# A nanobody against an Actinomycetes cupin domain protein

Target, a cupin domain-containing protein from Actinomycetes: MPLARGQVKHALPTLGENTATVVVQHIVMPPGGTTGWHYHPGPLLVVVSQGTLTHTLASDLSTETATAGQAFVEAAGLEHGHVGDNLGTEDLIMYAVYFLPAPDSPLAIDMDLPRPGPAGEPDTAPHP

Starting nanobody (VHH, 112 residues): EVQLVESGGGLVQAGGSLRLSCVASGITVSESYLAWYRQPPGNERDWVATIYKEFIVYADSVKGRFTVSRDNAKNTLYLQMNSLEPEDTATYYCWDAGNNIWGQGTLVTVSS

In silico complex, binder last:
């Protein structure tokens, strides 16, 4: 559930230029948890407060990690679809600030994509 | 055995067009998560485009100029490259994400 929702009173520069609504969300993901593939209608700022997020892009299947004390921006749009996983042994705790284009924008839009191996990594899974 | 074989590369003048082909065996192109990459001379491999069913996305540098498509009867992935520029010079590879298999590549050279 979101922590807060507010309507943008004055235009936001740069990151939030086309933002109508801001949502602040507290996310707790148990070990083994996943967001599933999705994309966002607007950009968001993510701050990791506990654990490690494994973040994989749908476009090139590249993977990066973000740990406690790190922050990053996720871009909007289908071309920036991604999945977040908690591959660690503790809860992953994050705070997300969404910059949404409309008052009724969803936070995320699910994508029906398979989970192939990362680009450039050898993968011998189900053959043999 | 999964195999991907690229073809269609060559020398073309700036502003020209080329269509690359990637003929697949051991997979069904219409059901596969496939991508085009390119490696400019002396540089690292760069992502170009990805296709999986109706999910089709492009790198910013090629949007509006390149189009990916498939011919399911020929089990072939295509990359149509229009308005080519010298910076598009690279060896182009197709990639099957599911099996992590790369083709051997096809060289595209764009001259001024």
């Amino acid at each position: 559930m979101p922590l807060a929702r507010g309507q943008v009173k004055h235009a936001l520069p740069t990151l939030g230029e086309n933002t109508a609504t801001v949502v602040v969300q507290h996310i707790v993901m148990p070990p083994g948890g996943t967001t599933g593939w999705h994309y966002h209608p607007g950009p968001l700022l993510v701050v990791v407060s506990q654990g490690t997020l494994t973040h994989t892009l749908a476009s090139d299947l590249s993977t990066e990690t973000a740990t406690a004390g790190q922050a990053f921006v996720e871009a909007a749009g289908l071309e920036h679809g991604h999945v977040g996983d908690n591959l660690g042994t503790e809860d992953l705790i994050m705070y997300a600030v969404y910059f949404l284009p409309a008052p009724d924008s969803p936070l995320a839009i699910d994508m029906d994509l398979p989970r192939p191996g990362p680009a450039g990594e050898p993968d011998t899974a189900p053959h043999p | 055995e999964v195999q991907l074989v690229e073809s269609g590369g060559g020398l073309v003048q700036a502003g020209g067009s080329l269509r690359l082909s990637c003929v697949a065996s051991g997979i069904t192109v219409s059901e596969s998560y496939l991508a085009w990459y390119r490696q400019p001379p002396g540089n690292e491999r760069d992502w170009v485009a990805t296709i999986y069913k109706e999910f089709i996305v492009y790198a910013d540098s090629v949007k509006g100029r390149f189009t990916v498509s498939r011919d399911n009867a020929k089990n072939t992935l295509y990359l149509q490259m229009n308005s080519l520029e010298p910076e598009d010079t690279a060896t182009y590879y197709c990639w099957d994400a599911g099996n992590n298999i790369w083709g051997q590549g096809t060289l595209v050279t764009v001259s001024s």

The starting site lay mostly on the target's loops. Target A58, S59 and D60 offered backbone groups for hydrogen bonds, while L61, on a strand, and L78, M111, L113 and P114 supplied nonpolar surface. Target E79 formed a salt bridge with binder K63. The nanobody met this site with its framework as well as its three binding loops, CDR1, CDR2 and CDR3.

All structures here were modeled, and every statement about binding is a prediction from those models, not a measurement. Residues are numbered sequentially along each chain, without an antibody numbering scheme. Each variant was made from, and compared with, the best design so far, called the baseline.

## CDR2 and CDR3

The first variant changed Y to K at position 52, in CDR2, where the tyrosine had rested against target L113 and P114. It was predicted to bind much more weakly, and no reliable bound arrangement emerged. A flexible, charged lysine was probably a poor substitute for a ring lying on two nonpolar side chains.

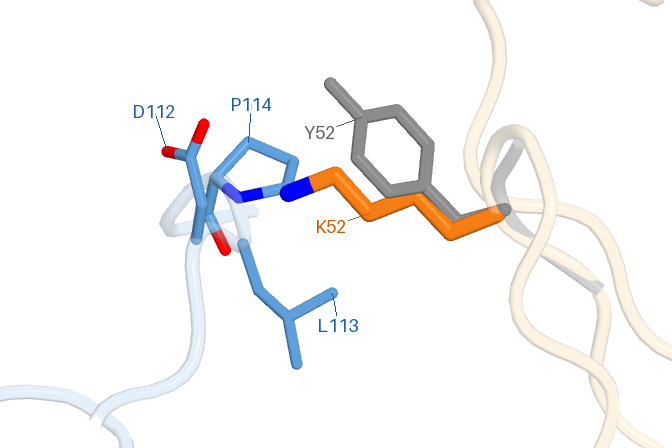
Y to K at binder position 52 beside target D112, L113 and P114, with the old side chain in gray, the new one in orange and target residues in blue. These views use one predicted model apiece and draw its polar contacts as dashes; the discussion ignores those that don't recur across predictions.

In CDR3, the edit N to V at position 100 replaced a residue with no steady hold on the target. Predicted binding was far weaker, and the model could not place the nanobody with confidence. The contacts did not explain this, though a valine, branched close to the backbone, may have restricted the loop's shape.

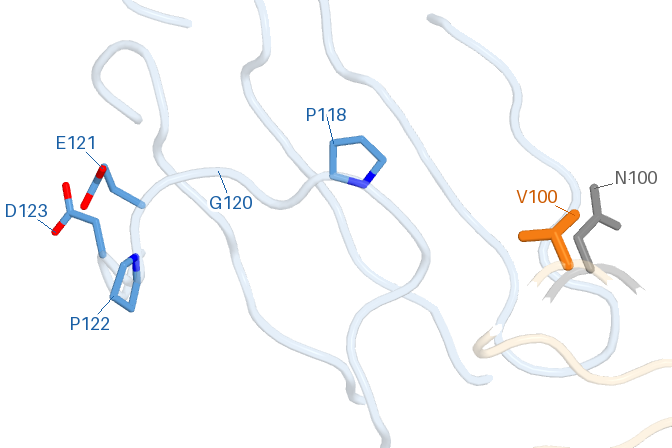
N to V at binder position 100, near target P118, G120, E121, P122 and D123.

Another variant combined N to H at position 99 with N to S at position 100. Neither asparagine had consistently touched the target. This pair was also predicted to bind much more weakly, with no dependable pose. Both replacements were polar, and no lost side-chain contact accounted for the result.

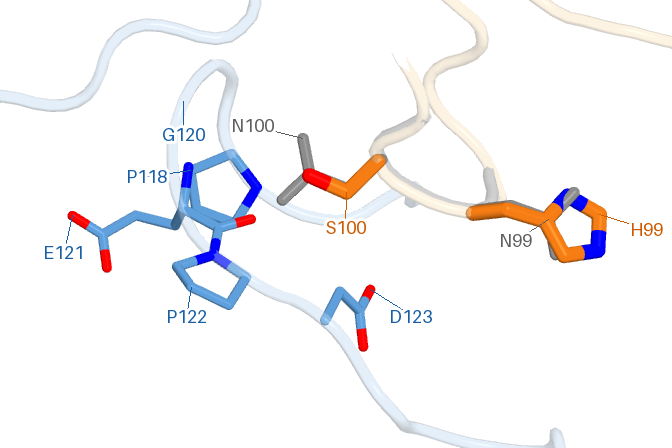
N to H at binder position 99 and N to S at position 100, near target P118 and G120 to D123.

Next came Y to W at position 52 together with G to L at position 98. The tyrosine had covered target L113 and P114, whereas the CDR3 glycine had no regular partner. The prediction was for much weaker binding, and the complex was left uncertain. Both edits added bulk, so crowding at either position was possible.

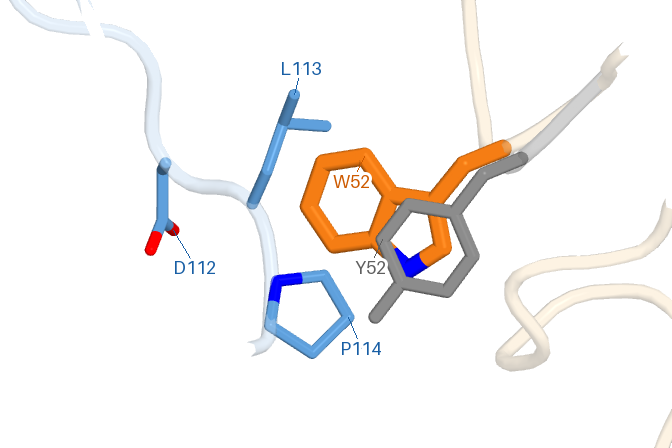
Y to W at binder position 52, beside target D112, L113 and P114.

The edit F to L at position 55 altered a CDR2 residue that had touched target A58, L78, M111 and L113. With leucine, the nanobody was predicted to bind far more weakly and found no convincing pose. Because leucine is also hydrophobic, the result suggested that this patch needed the reach and flat face of a ring.

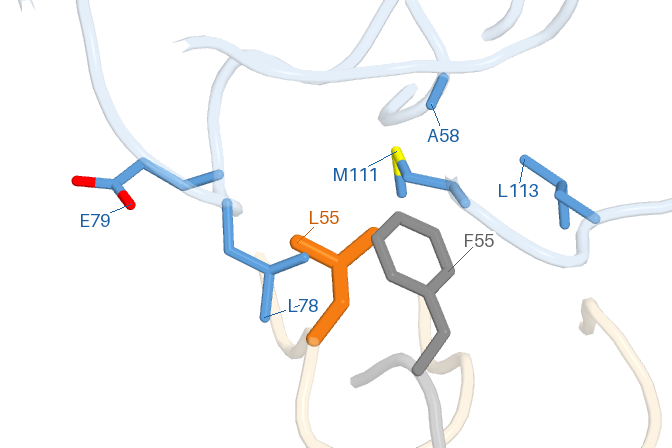
F to L at binder position 55, among target A58, L78, E79, M111 and L113.

Y to S at position 52 was then paired with W to A at position 95, in CDR3. The old rings had lain against target L113 and P114 and against target L61, respectively. Much weaker binding was predicted, without a trustworthy model of the complex. Removing two large side chains probably stripped away too much nonpolar contact, although their separate costs were unknown.

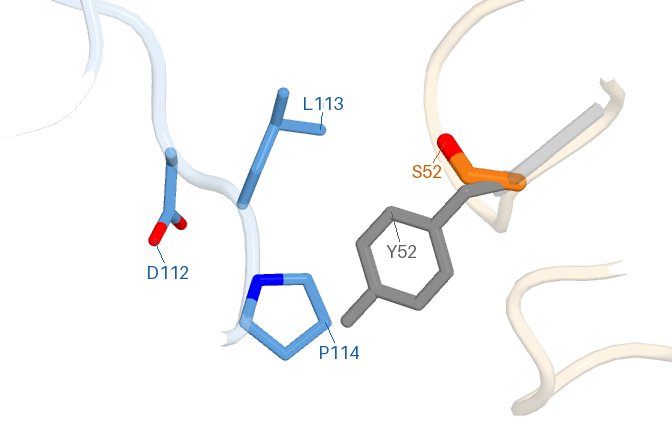
Y to S at binder position 52, beside target D112, L113 and P114.

The following variant carried V to K at position 57, in CDR2, and N to Y at position 100. The valine had touched target S59, L78 and E79, while the asparagine had made no lasting contact. It was predicted to bind much more weakly, and its placement was unresolved. Lysine might have paired with the acidic target E79, but any such attraction was not enough to support this combination.

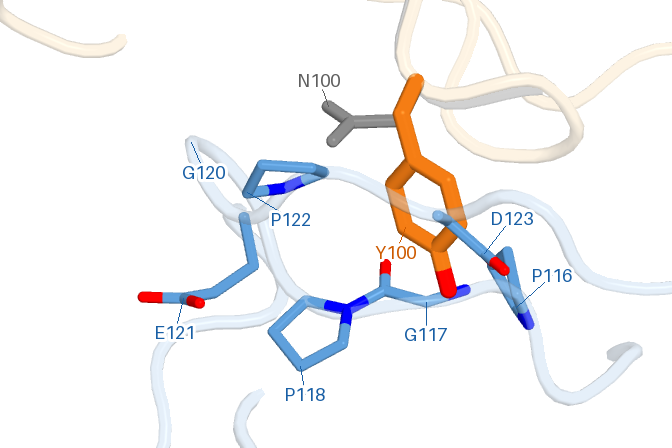
N to Y at binder position 100, near target P116 to P118 and G120 to D123.

Two CDR3 edits followed, G to V at position 98 and N to G at position 100, both at residues without steady target contacts. This variant was predicted to bind more tightly and became the baseline.

The pose shifted. Binder V98 settled against target P114 and formed a backbone-to-backbone hydrogen bond with target G117, while binder G100 only grazed target A119. In the framework, Y37 gained contact with target P122, and R45 lay against target T124 and bonded to it backbone to backbone. The salt bridge from binder K63 to target E79 was lost. Valine plausibly supplied a compact nonpolar contact while glycine let the loop adjust, but neither edit was tested alone.

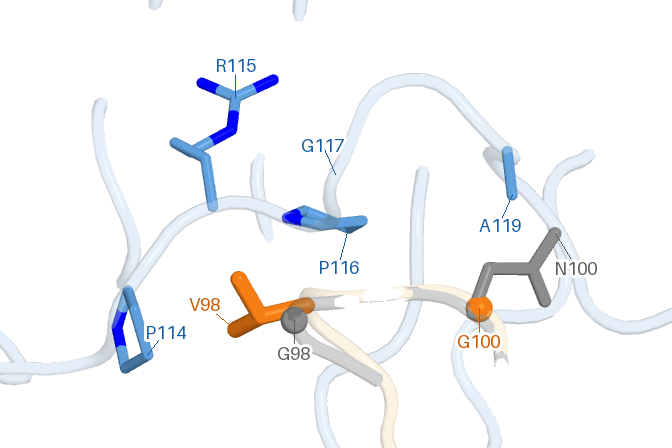
G to V at binder position 98 and N to G at position 100, with target P114 to G117 and A119.

## The surface around target A58 to L61

On this baseline, V to N at position 57 replaced a side chain that now touched target S59 and E79. The variant was predicted to bind far more weakly, and no credible pose was found. Although those neighbors were polar, the position apparently depended on nonpolar packing that a small amide could not provide.

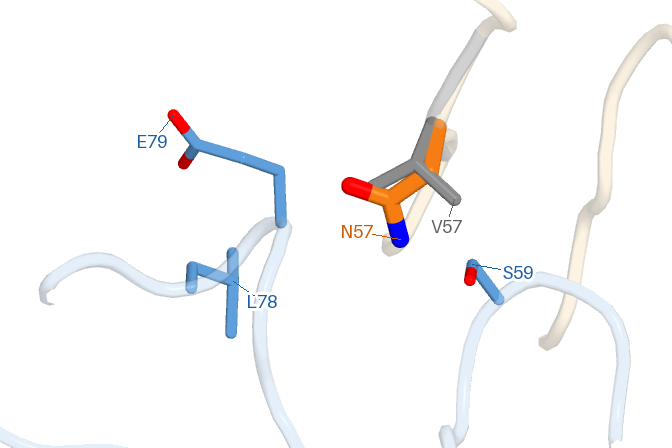
V to N at binder position 57, beside target S59, L78 and E79.

Y to D at position 33, in CDR1, came with W to Y at position 95. Binder Y33 had hydrogen-bonded to the backbone of target A58 and touched L61, L113 and P114, while binder W95 had contacted target L61 and P122. Predicted binding weakened greatly, leaving the pose undefined. A short, charged aspartate among nonpolar residues was a likely cause, though the second edit prevented a firm assignment.

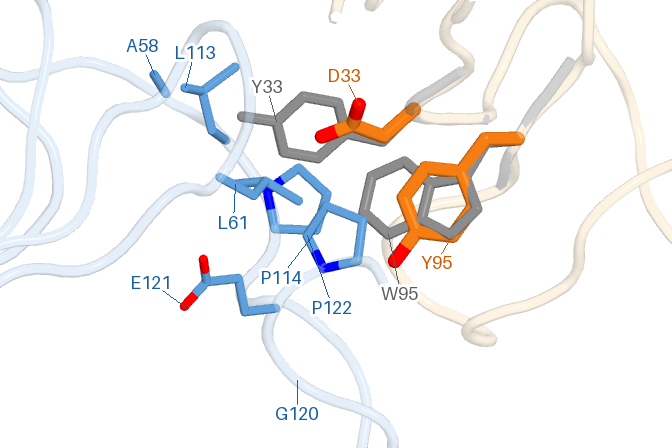
Y to D at binder position 33 and W to Y at position 95, with target A58, L61, L113, P114 and P122.

The single edit V to W at position 57 again replaced the valine lying against target S59 and E79. The resulting nanobody was predicted to bind more tightly, and the edit was carried forward.

Tryptophan kept both contacts, extended to target A58, M111 and L113, and hydrogen-bonded to the backbone of target L78. Binder K63 regained its salt bridge with target E79, while binder F55 lost contact with target A58. The indole probably suited this mixed surface because it offered both a broad nonpolar face and an NH donor, whereas asparagine and lysine had offered donors without a ring.

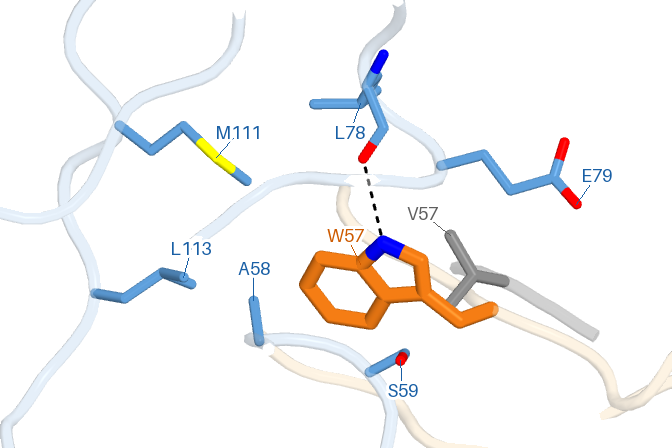
V to W at binder position 57, among target A58, S59, L78, E79, M111 and L113.

Y to W at position 33 was combined with W to D at position 95. In this baseline, binder Y33 had bonded to the backbone of target A58 and touched L61 and P114, and binder W95 had touched target L61 and P122. The pair was predicted to bind much more weakly.

In a shifted pose, binder W33 reached target W37, A58, L61, L113, P114 and P116, but the hydrogen bond to A58 was gone. Binder D95 had no steady partner. Also lost were binder Y37's contact with target P122, the K63 salt bridge, and a backbone bond between binder A97 and target G117. Wider packing at one position apparently could not offset these losses.

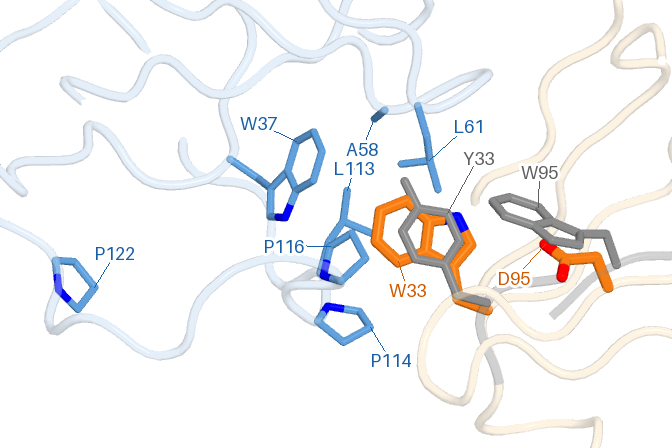
Y to W at binder position 33 and W to D at position 95, with target W37, A58, L61, L113, P114, P116 and P122.

## The surface from target M111 to T124

The next variant made two aromatic exchanges, F to Y at position 55 and W to Y at position 95. The phenylalanine had touched target L78, M111 and L113, and the tryptophan target L61 and P122. Tighter binding was predicted, and both edits entered the baseline.

Binder Y55 kept the same partners, while binder Y95 retained target P122 but no longer touched L61. These contacts did not explain the gain, and neither edit could take the credit alone. Tyrosine was evidently acceptable at position 95 here, which cast more suspicion on D33 in the earlier pairing.

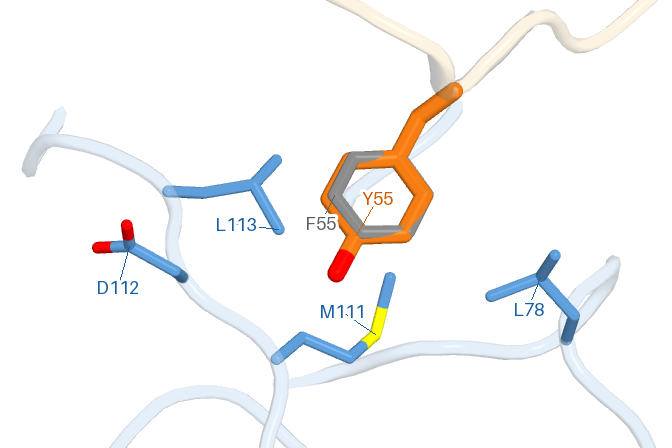
F to Y at binder position 55, beside target L78, M111, D112 and L113.

Y to I at position 52 was tried with A to L at position 97, in CDR3. The tyrosine had packed against target L113 and P114, and the alanine had shared a backbone hydrogen bond with target G117. This variant was predicted to bind more weakly.

Binder I52 kept both partners, but binder L97 touched target L61 and lost the G117 bond. Binder Y33 and W57 both lost contact with target L113, while binder K53 gained a salt bridge and a hydrogen bond with target D112. The new polar contacts seemingly did not repay the disturbed packing and missing backbone bond.

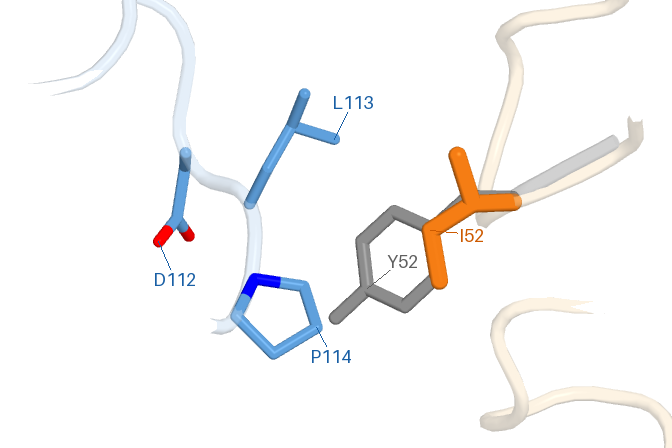
Y to I at binder position 52, beside target D112, L113 and P114.

With V to Y at position 98, an aromatic ring replaced the valine that had touched target P114 and bonded to the backbone of G117. The prediction was for weaker binding. Tyrosine merely brushed target R115, G117 and P118. In the framework, Y37 and W102 lost their packing against target P122, and R45 its packing against T124. The larger side chain probably kept this proline-rich loop from lying close to the nanobody.

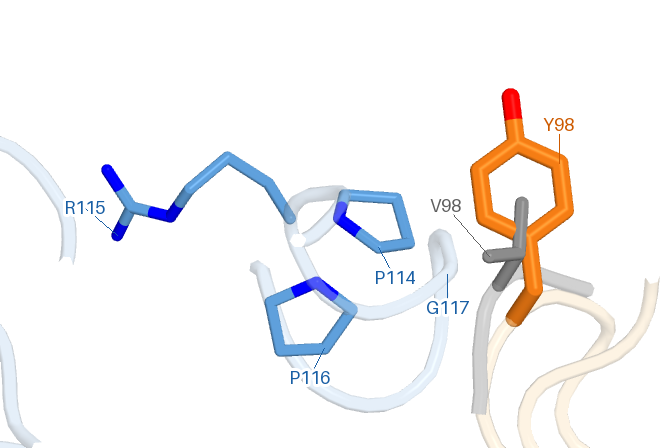
V to Y at binder position 98, beside target P114, R115, P116 and G117.

Y to N at position 33 accompanied Y to F at position 95. Binder Y33 had bonded to the backbone of target A58 and touched L61, L113 and P114, and binder Y95 had rested on target P122. The variant was predicted to bind far more weakly.

Binder N33 made only a glancing contact with target P114, and binder F95 had no consistent partner, although binder K53 again formed a salt bridge with target D112. Asparagine was probably too short to span the tyrosine's partners. The cost of removing the hydroxyl at position 95 could not be separated out.

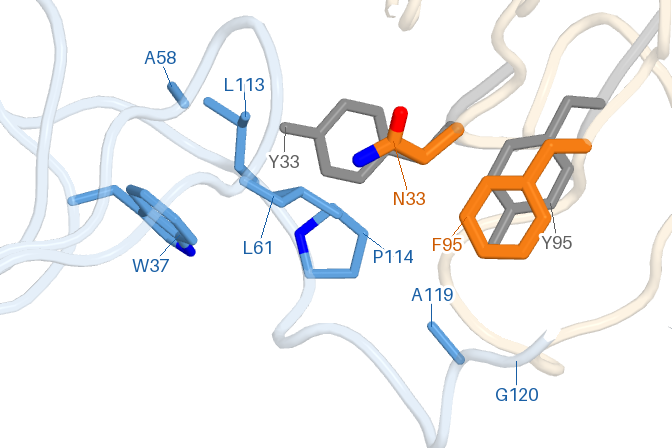
Y to N at binder position 33 and Y to F at position 95, with target W37, A58, L61, L113, P114, A119 and G120.

The edit A to G at position 97 removed the methyl group from a residue whose backbone had bonded to target G117. The nanobody was predicted to bind more weakly.

Glycine lost that bond and scarcely reached target L61. Binder Y33 gained a hydrogen bond to the backbone of target S59, and binder K53 a salt bridge with target D112. However, packing was lost between binder Y33, Y37 and R45 and target L113, P122 and T124, respectively. Since the leucine variant had also lost the G117 bond, alanine may have held the backbone in position without crowding it.

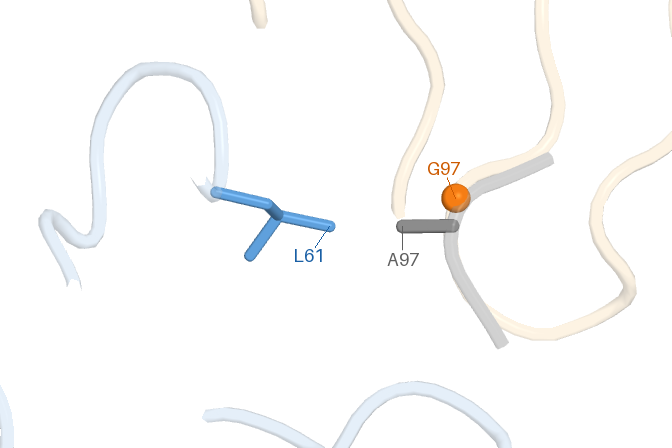
A to G at binder position 97, near target L61.

## The whole interface

The best design overall carried F to Y at position 55, V to W at position 57, W to Y at position 95, G to V at position 98 and N to G at position 100. It was predicted to bind much more tightly than the starting nanobody, and its interface was modeled with confidence.

Final nanobody: EVQLVESGGGLVQAGGSLRLSCVASGITVSESYLAWYRQPPGNERDWVATIYKEYIWYADSVKGRFTVSRDNAKNTLYLQMNSLEPEDTATYYCYDAVNGIWGQGTLVTVSS

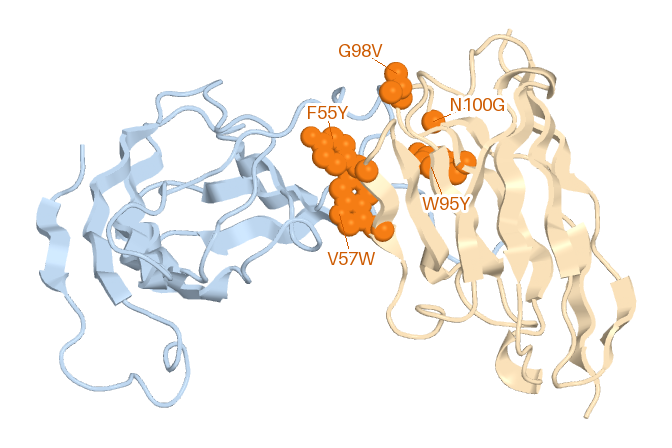
The final complex, with the target in pale blue, the binder in pale orange and the side chains that differ from the start as orange spheres.

The predictions favored aromatic side chains over the target's nonpolar surface. Binder Y33 joined target L61, L113 and P114 to the backbone of A58, Y52 covered target L113 and P114, and Y55 covered target L78, M111 and L113. Tryptophan at position 57 added broad packing and a bond to the backbone of target L78. Around them, binder Y37, W47 and T50 bonded to the backbone of target S59 and D60, though these positions were never varied.

Along the proline-rich loop, the predictions favored compact residues: alanine at position 97 and valine at 98 for backbone pairing with target G117, accompanied by glycine at 100. Binder Y95, Y37 and W102 packed against target P122, and binder R45 held target T124.

The models argued against giving up the rings at positions 33, 52, 55 and 95, placing asparagine or lysine at 57, putting a large residue at 98, or moving away from alanine at 97, although several of these edits were seen only in pairs. A salt bridge to target D112 appeared only in variants predicted to bind more weakly, and did not appear to make up for lost packing and backbone hydrogen bonds.